Engineer: The target is a MarR family protein from Exiguobacterium: MTPNETSSTHLLDLLAERHDQIRRVSERAWNDQHDIYLSNSEWYVLARIYNKKPTIAEVTRGIHVSRQATHKLIKNLQTKGLVSVTDHPTSRKDKCIELTELGVICYEQNEALKAKLEQNIANALGEDAFKQLQKLLQSDWKL

The starting design is a 91-residue minibinder: DDDDDVDDDATDEEIIEFINFLLRLLQNLRQQLQAAVAAGDTSEANRAEIRRLFDQILRLRAMIKRHAAKLKGAPEAYDEIMRALNAGAAQ

Computed backbone of the complex, before any changes:
Amino acid sequence: MTPNETSSTHLLDLLAERHDQIRRVSERAWNDQHDIYLSNSEWYVLARIYNKKPTIAEVTRGIHVSRQATHKLIKNLQTKGLVSVTDHPTSRKDKCIELTELGVICYEQNEALKAKLEQNIANALGEDAFKQLQKLLQSDWKL
Amino acid sequence: DDDDDVDDDATDEEIIEFINFLLRLLQNLRQQLQAAVAAGDTSEANRAEIRRLFDQILRLRAMIKRHAAKLKGAPEAYDEIMRALNAGAAQ
């Protein structure tokens, strides 16, 4: 099928379709190589805590789900050995989260995988077109 | 890749027997990684051990897949092997 069949679709639909396509390709590439499977939400949590030690409250605000859902995500990540939870140094009511060594390895391997996917996209579109697309996506769309 | 020296003349039965040996080794490595992670030891030695085990598991999975791709007439065995590779994801 040629790209012309999708050219009549609104830009917002094209963006959503590409996001879904990239997500599926990335998940398959990871799952084909590794023992440890993570949901999209779990990958997002790893990214938010990489090289940081946030509180659970800080993570909750960033992922736009209930505090209960955040605790369940974190418990699942603990069970997989990817994060550790400790008391906040100055407040017993707060809990902090950090990546374990296995969590760091998984995050960094997935970042390398994503970099390869981006390189393939840049090769297909041409380097200049890819850089311009990135610049446009990073710009302020007044939303 | 140097260790990937299965003969082109190997029967499906010989390939399956070798893969079953590799799957037992894989399960042992999975258990070692799980133990190293569960220890909670942040020393440089334990971190290096976790990275070494992770890399060995990655390579061993790839080796099992390469040998499974050489099976000529055993689609059910192929499916069983793939399920065994994926069984580690829950651990």
């Amino acid at each position: 099928m040629t790209p012309n069949e999708t050219s009549s679709t609104h830009l917002l639909d094209l963006l959503a379709e590409r996001h879904d396509q990239i997500r599926r390709v990335s998940e398959r590439a990871w799952n084909d190589q590794h023992d440890i499977y993570l949901s999209n939400s779990e990958w997002y949590v790893l990214a938010r805590i990489y090289n940081k030690k946030p509180t659970i409250a800080e993570v909750t605000r960033g992922i736009h789900v209930s505090r209960q859902a955040t605790h369940k995500l974190i418990k699942n990540l603990q069970t997989k050995g990817l994060v550790s939870v400790t008391d906040h140094p100055t407040s017993r009511k707060d809990k902090c989260i950090e990546l374990t060594e296995l969590g760091v390895i998984c995050y960094e391997q997935n970042e390398a995988l994503k970099a390869k996917l981006e390189q393939n996209i840049a090769n297909a579109l041409g380097e200049d077109a890819f850089k311009q697309l990135q610049k446009l996506l990073q710009s302020d769309w007044k939303l | 890749d140097d260790d990937d020296d299965v003969d082109d003349d190997a029967t499906d039965e010989e390939i399956i027997e070798f893969i079953n040996f590799l799957l037992r080794l894989l399960q042992n490595l999975r258990q070692q990684l799980q133990a190293a992670v569960a220890a909670g030891d942040t020393s440089e030695a334990n971190r290096a051990e976790i990275r070494r085990l992770f890399d060995q598991i990655l390579r061993l999975r790839a080796m099992i897949k390469r040998h499974a791709a050489k099976l000529k007439g055993a689609p059910e065995a192929y499916d069983e092997i793939m399920r065994a590779l994926n069984a580690g994801a829950a651990q």

How does it sit?

Analyst: Every structure and outcome here is computed; none is measured. The binder's second helix lies across target helices and a loop running from H34 to Y37. Binder V37, I50 and F54 gather around target L102, while binder R47 and R51 pair with target E101, and binder R30 and R61 with target D35. The binder's tail also reaches that loop.

Engineer: The first mutant combines I57->K, in the second helix, with A90->T, in the tail. I57 grazes target D35, and A90 has no stable partner. Rate the pair as positive, negative or null for predicted affinity.

Analyst: Strongly negative, most likely. No reliable pose emerges, so there are no contacts to explain the drop or assign it to either swap.

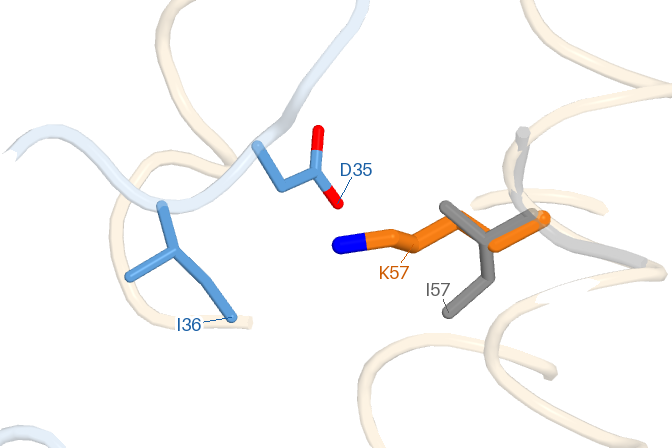
I57->K overlaid on the earlier pose near target D35 and I36, with the old side chain gray, the new one orange and target residues blue. Here and below, any dashes link polar atoms that lie close in one sampled model; a bond that most other predictions lack is treated as absent in the text.

Engineer: Relative to the running best, still the starting design, would A90->T alone be expected to raise or lower binding?

Analyst: Raise it, most likely, and this becomes the running best. T90 forms backbone hydrogen bonds with target D35 and Y37 and rests against target I36 and K80. Binder I57, R61 and A89 also settle against D35. Threonine favors an extended backbone, which may align the tail with the loop. That points to I57->K as the earlier problem.

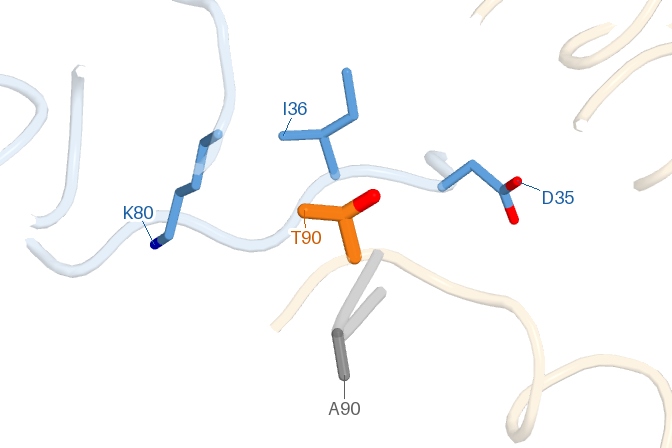
A90->T beside target D35, I36 and K80.

Engineer: R30, in the first helix, forms a salt bridge with target D35. F54, in the second, nestles among target H34, L102, I105 and Q109. Do R30->N and F54->R together strengthen modelled binding?

Analyst: No, predicted binding gets weaker. The binder docks differently, and neither new residue holds a contact. Asparagine lacks the charge for D35, and arginine probably suits the largely hydrophobic patch poorly, though their effects can't be separated.

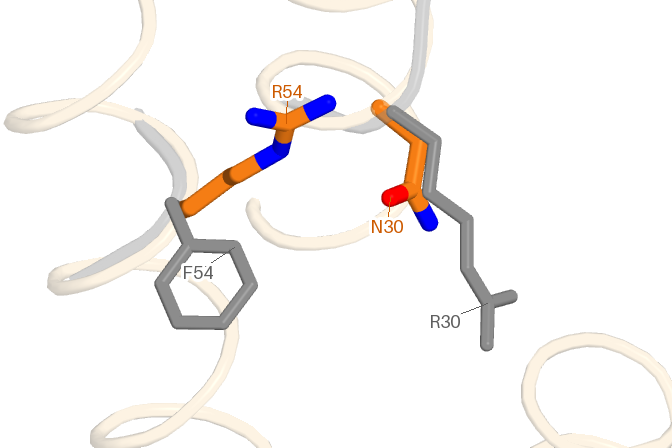
F54->R and R30->N, with the earlier binder overlaid and no target residue near enough to draw.

Engineer: At those same positions, should I expect R30->L with F54->H to boost binding?

Analyst: No, expect a steep decline. The pose changes again, leaving both residues without steady partners. Leucine cannot form a salt bridge, and histidine, though a ring, is smaller and more polar than phenylalanine. Either could matter.

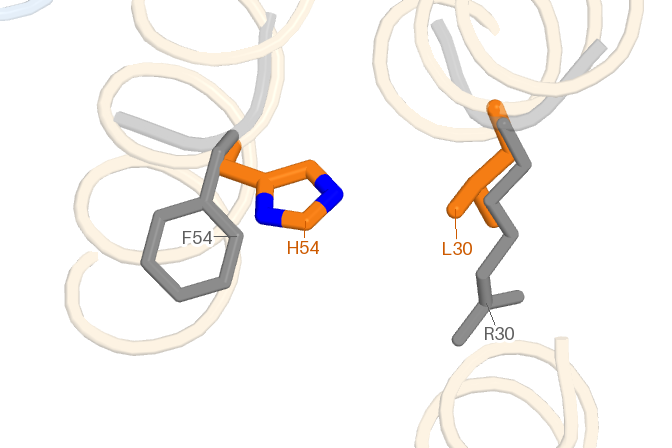
F54->H and R30->L, with the earlier binder overlaid and no target residue within drawing range.

Engineer: R47, in the second helix, lies against target E101 and forms a salt bridge with it. Does R47->M weaken computed binding?

Analyst: Yes, it is predicted to. The binder slides, putting M47 against target Q78 and G81, while binder V37 and I50 lose target L102. New contacts elsewhere apparently don't compensate. A positive charge near E101 may help keep the helix in register.

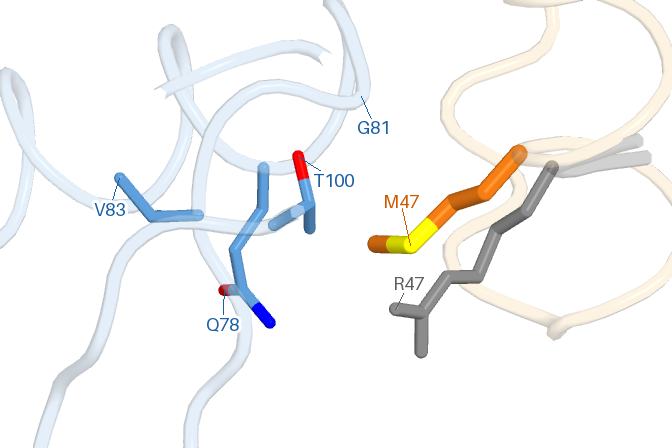
R47->M with the earlier binder overlaid, near target Q78, G81, V83 and T100.

Engineer: The last residue, Q91, touches target Y37, and its backbone hydrogen-bonds to target K80. True or false: Q91->W would be expected to boost affinity.

Analyst: False; predicted affinity stays about level, so Q91 remains. Tryptophan reaches target I36 and L102, and binder A89 gains a backbone hydrogen bond with target D35, but binder I57, R61 and A89 stop packing against D35. The gains and losses may cancel.

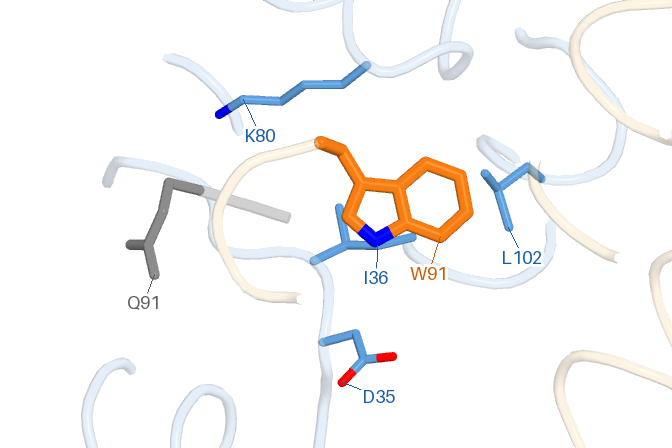
Q91->W with the earlier binder overlaid, among target D35, I36, K80 and L102.

Engineer: Further along the second helix, R61 lies across target Q33, H34 and D35, bonding to the Q33 backbone and pairing with D35. K65 hydrogen-bonds to the backbone of target D32. How would you rate R61->M with K65->R?

Analyst: Very negative, most likely, with no trustworthy pose. Methionine offers neither arginine's charge nor its hydrogen bond donors, making it the likelier cause, but this mutant doesn't isolate it.

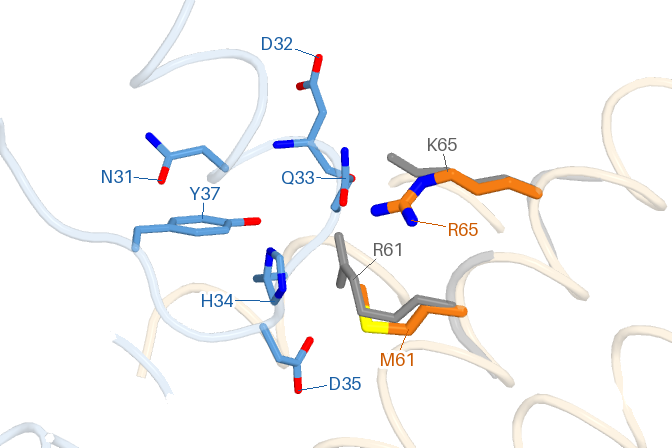
R61->M and K65->R overlaid on the earlier pose, beside target N31 through D35 and Y37.

Engineer: Take R47->Q, at the salt bridge with target E101, and F54->V, at the patch around target L102 and I105. Are they predicted to raise or lower binding?

Analyst: Lower it sharply, most likely. The binder adopts another pose, in which neither residue has a lasting contact. Losing both a charge and a large hydrophobic ring plausibly leaves little to locate the helix.

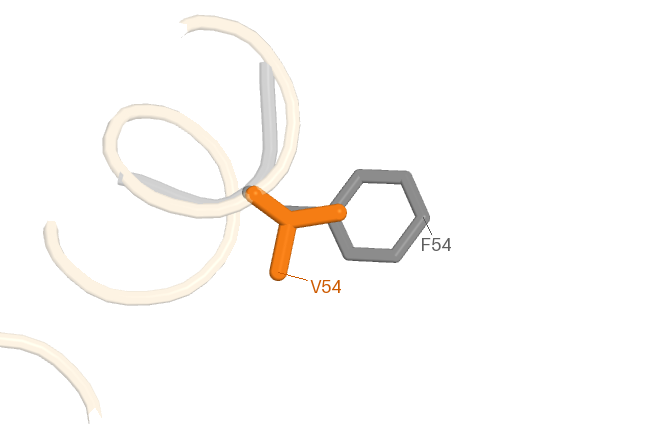
F54->V, with the earlier binder overlaid and no target residue close enough to show.

Engineer: Does R61->N alone, at the position spanning target Q33 to D35, strengthen predicted binding?

Analyst: No, modelled binding gets much weaker. The pose changes, and N61 finds no steady partner. This time the loss belongs to one swap. Asparagine can donate hydrogen bonds, but it is short and neutral, suggesting that the site needs arginine's reach and charge.

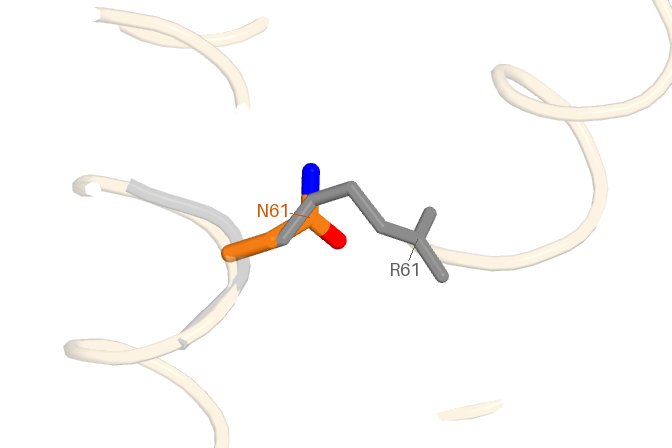
R61->N, with the earlier binder overlaid and no target residue near enough to appear.

Engineer: L58, in the second helix, sits against target Q33 and H34. A89, in the tail, touches target D35 and Y37. Should I expect a boost from L58->V with A89->R?

Analyst: Yes, a boost is likely, and both join T90 in the running best. V58 only brushes its neighbors, while R89 lies along target N31 and D35, hydrogen-bonding to N31 and the H34 backbone. Binder R61 gives up its bond to target Q33, and binder Q91 leaves target Y37. A long, positive side chain suits this acidic stretch, so R89 may drive the gain, though neither swap is tried alone.

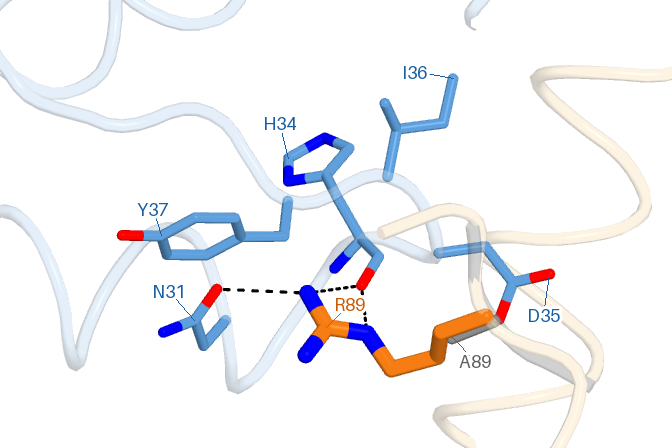
A89->R beside target N31, H34, D35, I36 and Y37.

Engineer: R30 and R61 both pair with target D35, and R61 now also bonds to the target's N31 backbone. Does R30->H with R61->E weaken modelled binding?

Analyst: Yes, greatly, by prediction. The binder sits differently, with neither residue engaged. Histidine is mostly neutral, and glutamate would face a like charge, so attraction to D35 probably turns into repulsion.

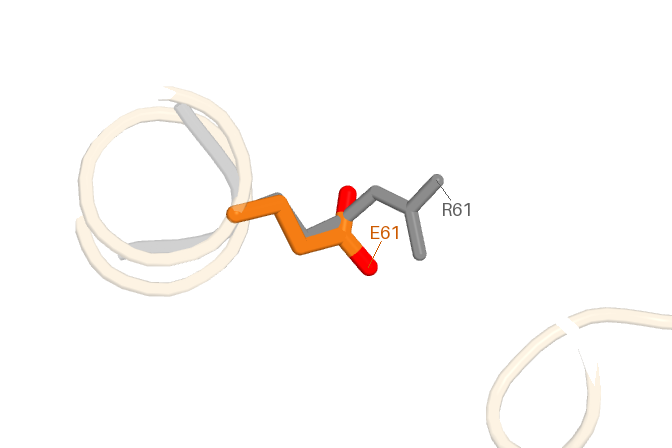
R61->E, with the earlier binder overlaid and no target residue in drawing range.

Engineer: V37, in the first helix, fits against target G81 and L102. True or false: V37->A, with R61->M at the D35 salt bridge, would boost predicted affinity.

Analyst: False; computed affinity falls a long way. A37 hardly reaches L102. M61 still lies against target H34 and D35, but without polar bonds, and binder R47 loses its salt bridge to target E101. Both ends of the interface seem to loosen.

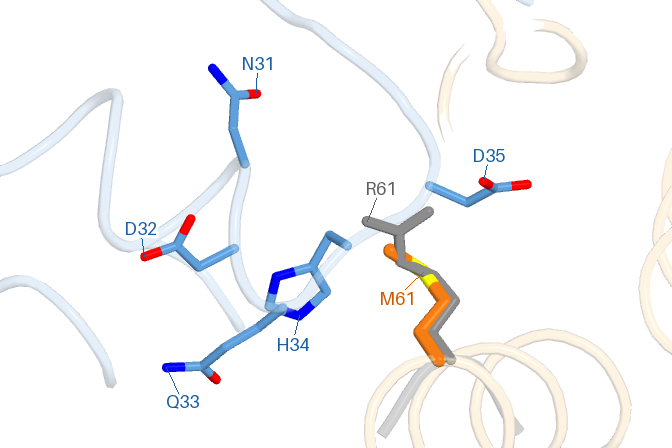
R61->M beside target N31, D32, Q33, H34 and D35.

Engineer: Rate V37->T, next to target G81 and L102, together with R47->T, opposite target E101.

Analyst: Heavily negative, most likely. T37 keeps L102 but loses G81. T47 touches E101 without a charge to pair with it, and binder R51 loses its E101 salt bridge too. Threonine resembles valine in shape, so its hydroxyl may be unwelcome here, though the lost charge could explain the drop instead.

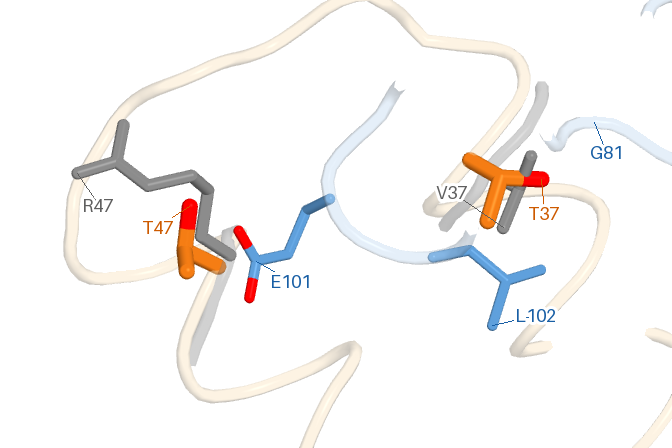
V37->T and R47->T near target G81, E101 and L102.

Engineer: R47 still pairs with target E101, and K65 now has both a salt bridge and a backbone hydrogen bond to target D32. Would R47->K with K65->R be expected to raise or lower binding?

Analyst: Raise it, most likely, and both enter the running best. R65 lies against D32 and keeps that salt bridge. Binder R61 gains a bond to the D32 backbone, and binder R30 closes against target D35. K47 touches E101 without a salt bridge, so a nearby positive charge may suffice. Tighter contact around the loop could explain the gain, but neither swap earns sole credit.

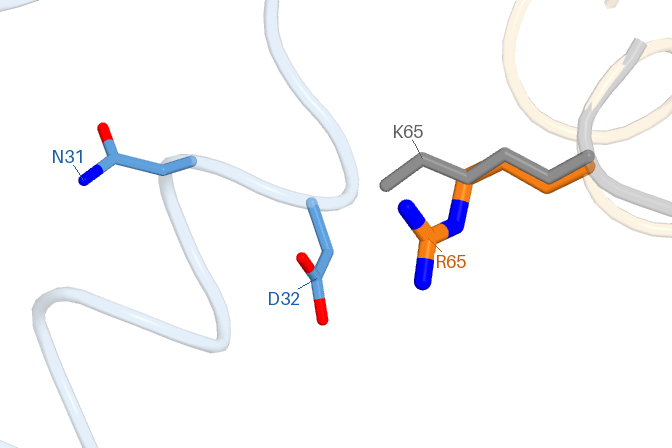
K65->R beside target N31 and D32.

Engineer: I50, in the second helix, rests on target E101 and L102, near V37's contact with target G81 and L102. Do V37->N and I50->K strengthen computed binding?

Analyst: No, predicted binding is far weaker. N37 only skims target K80, G81 and L102. K50 keeps L102 but loses E101, despite their opposite charges. Polar groups probably make poor cover for this leucine.

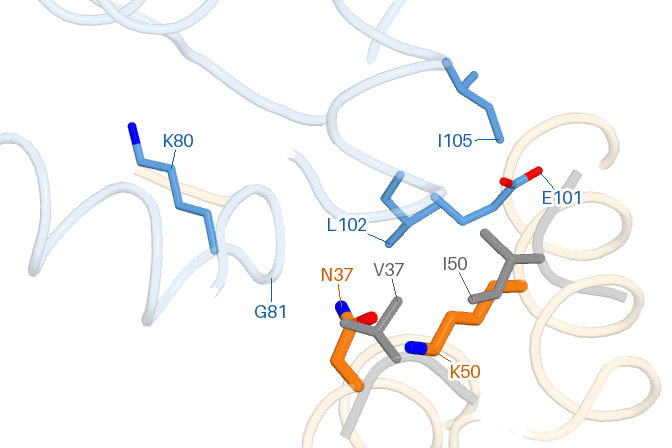
V37->N and I50->K near target K80, G81, E101, L102 and I105.

Engineer: R65 pairs with target D32, and R89 engages target N31, H34 and D35. Should I expect R65->K with R89->Q to boost binding?

Analyst: No, expect a decline. K65 keeps the salt bridge, and Q89 bonds to the target backbone at N31, H34 and D35. However, binder R30 stops packing against D35, binder R61 loses its D32 bond, and binder T90 leaves target I36. Hydrogen bonds alone may not replace arginine's bulk and charge, though either swap could be responsible.

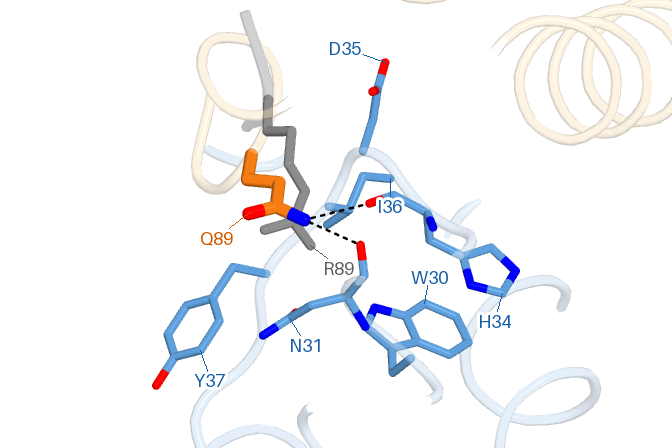
R89->Q beside target W30, N31 and H34 through Y37.

Engineer: F54 still fills the space among target H34, L102, I105 and Q109, and I57 touches target D35. Does F54->I with I57->V weaken modelled binding?

Analyst: Yes, the predicted loss is large. V57 keeps D35, but I54 retains only I105. Binder I50 moves from target E101 and L102 to I105, and binder V37 loses target G81. New polar contacts with target E108 and Q109 don't appear to compensate. Hydrophobicity alone seems insufficient; the ring's breadth probably matters.

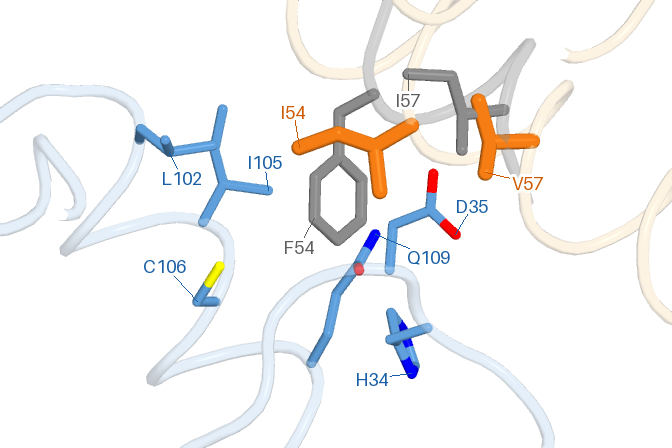
F54->I and I57->V near target H34, D35, L102, I105, C106 and Q109.

Engineer: Which design comes out best overall?

Analyst: The one carrying R47->K, L58->V, K65->R, A89->R and A90->T. It has a confidently modelled interface and is predicted to bind far better than the start.

Its sequence is: DDDDDVDDDATDEEIIEFINFLLRLLQNLRQQLQAAVAAGDTSEANKAEIRRLFDQIVRLRAMIRRHAAKLKGAPEAYDEIMRALNAGRTQ

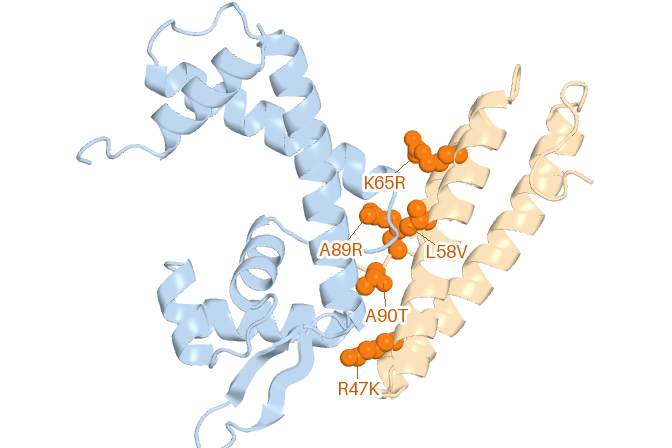
The whole final complex, with the target pale blue, the binder pale orange and the changed side chains as orange spheres.

Engineer: What does this target want from a binder?

Analyst: The predictions favor hydrophobic cover for target L102 and I105, supplied by binder V37, I50 and the ring of F54, with positive residues at binder 47 and 51 facing target E101. Around target D32 and D35, they favor arginines at binder 30, 61, 65 and 89, with T90 pairing the tail's backbone to the loop. Single swaps support R61, T90 and the charge at 47; most other preferences rest on paired swaps. The predictions disfavor smaller or polar residues in the hydrophobic cluster, lysine at 57, a neutral residue at 47, and a neutral or acidic one at 61.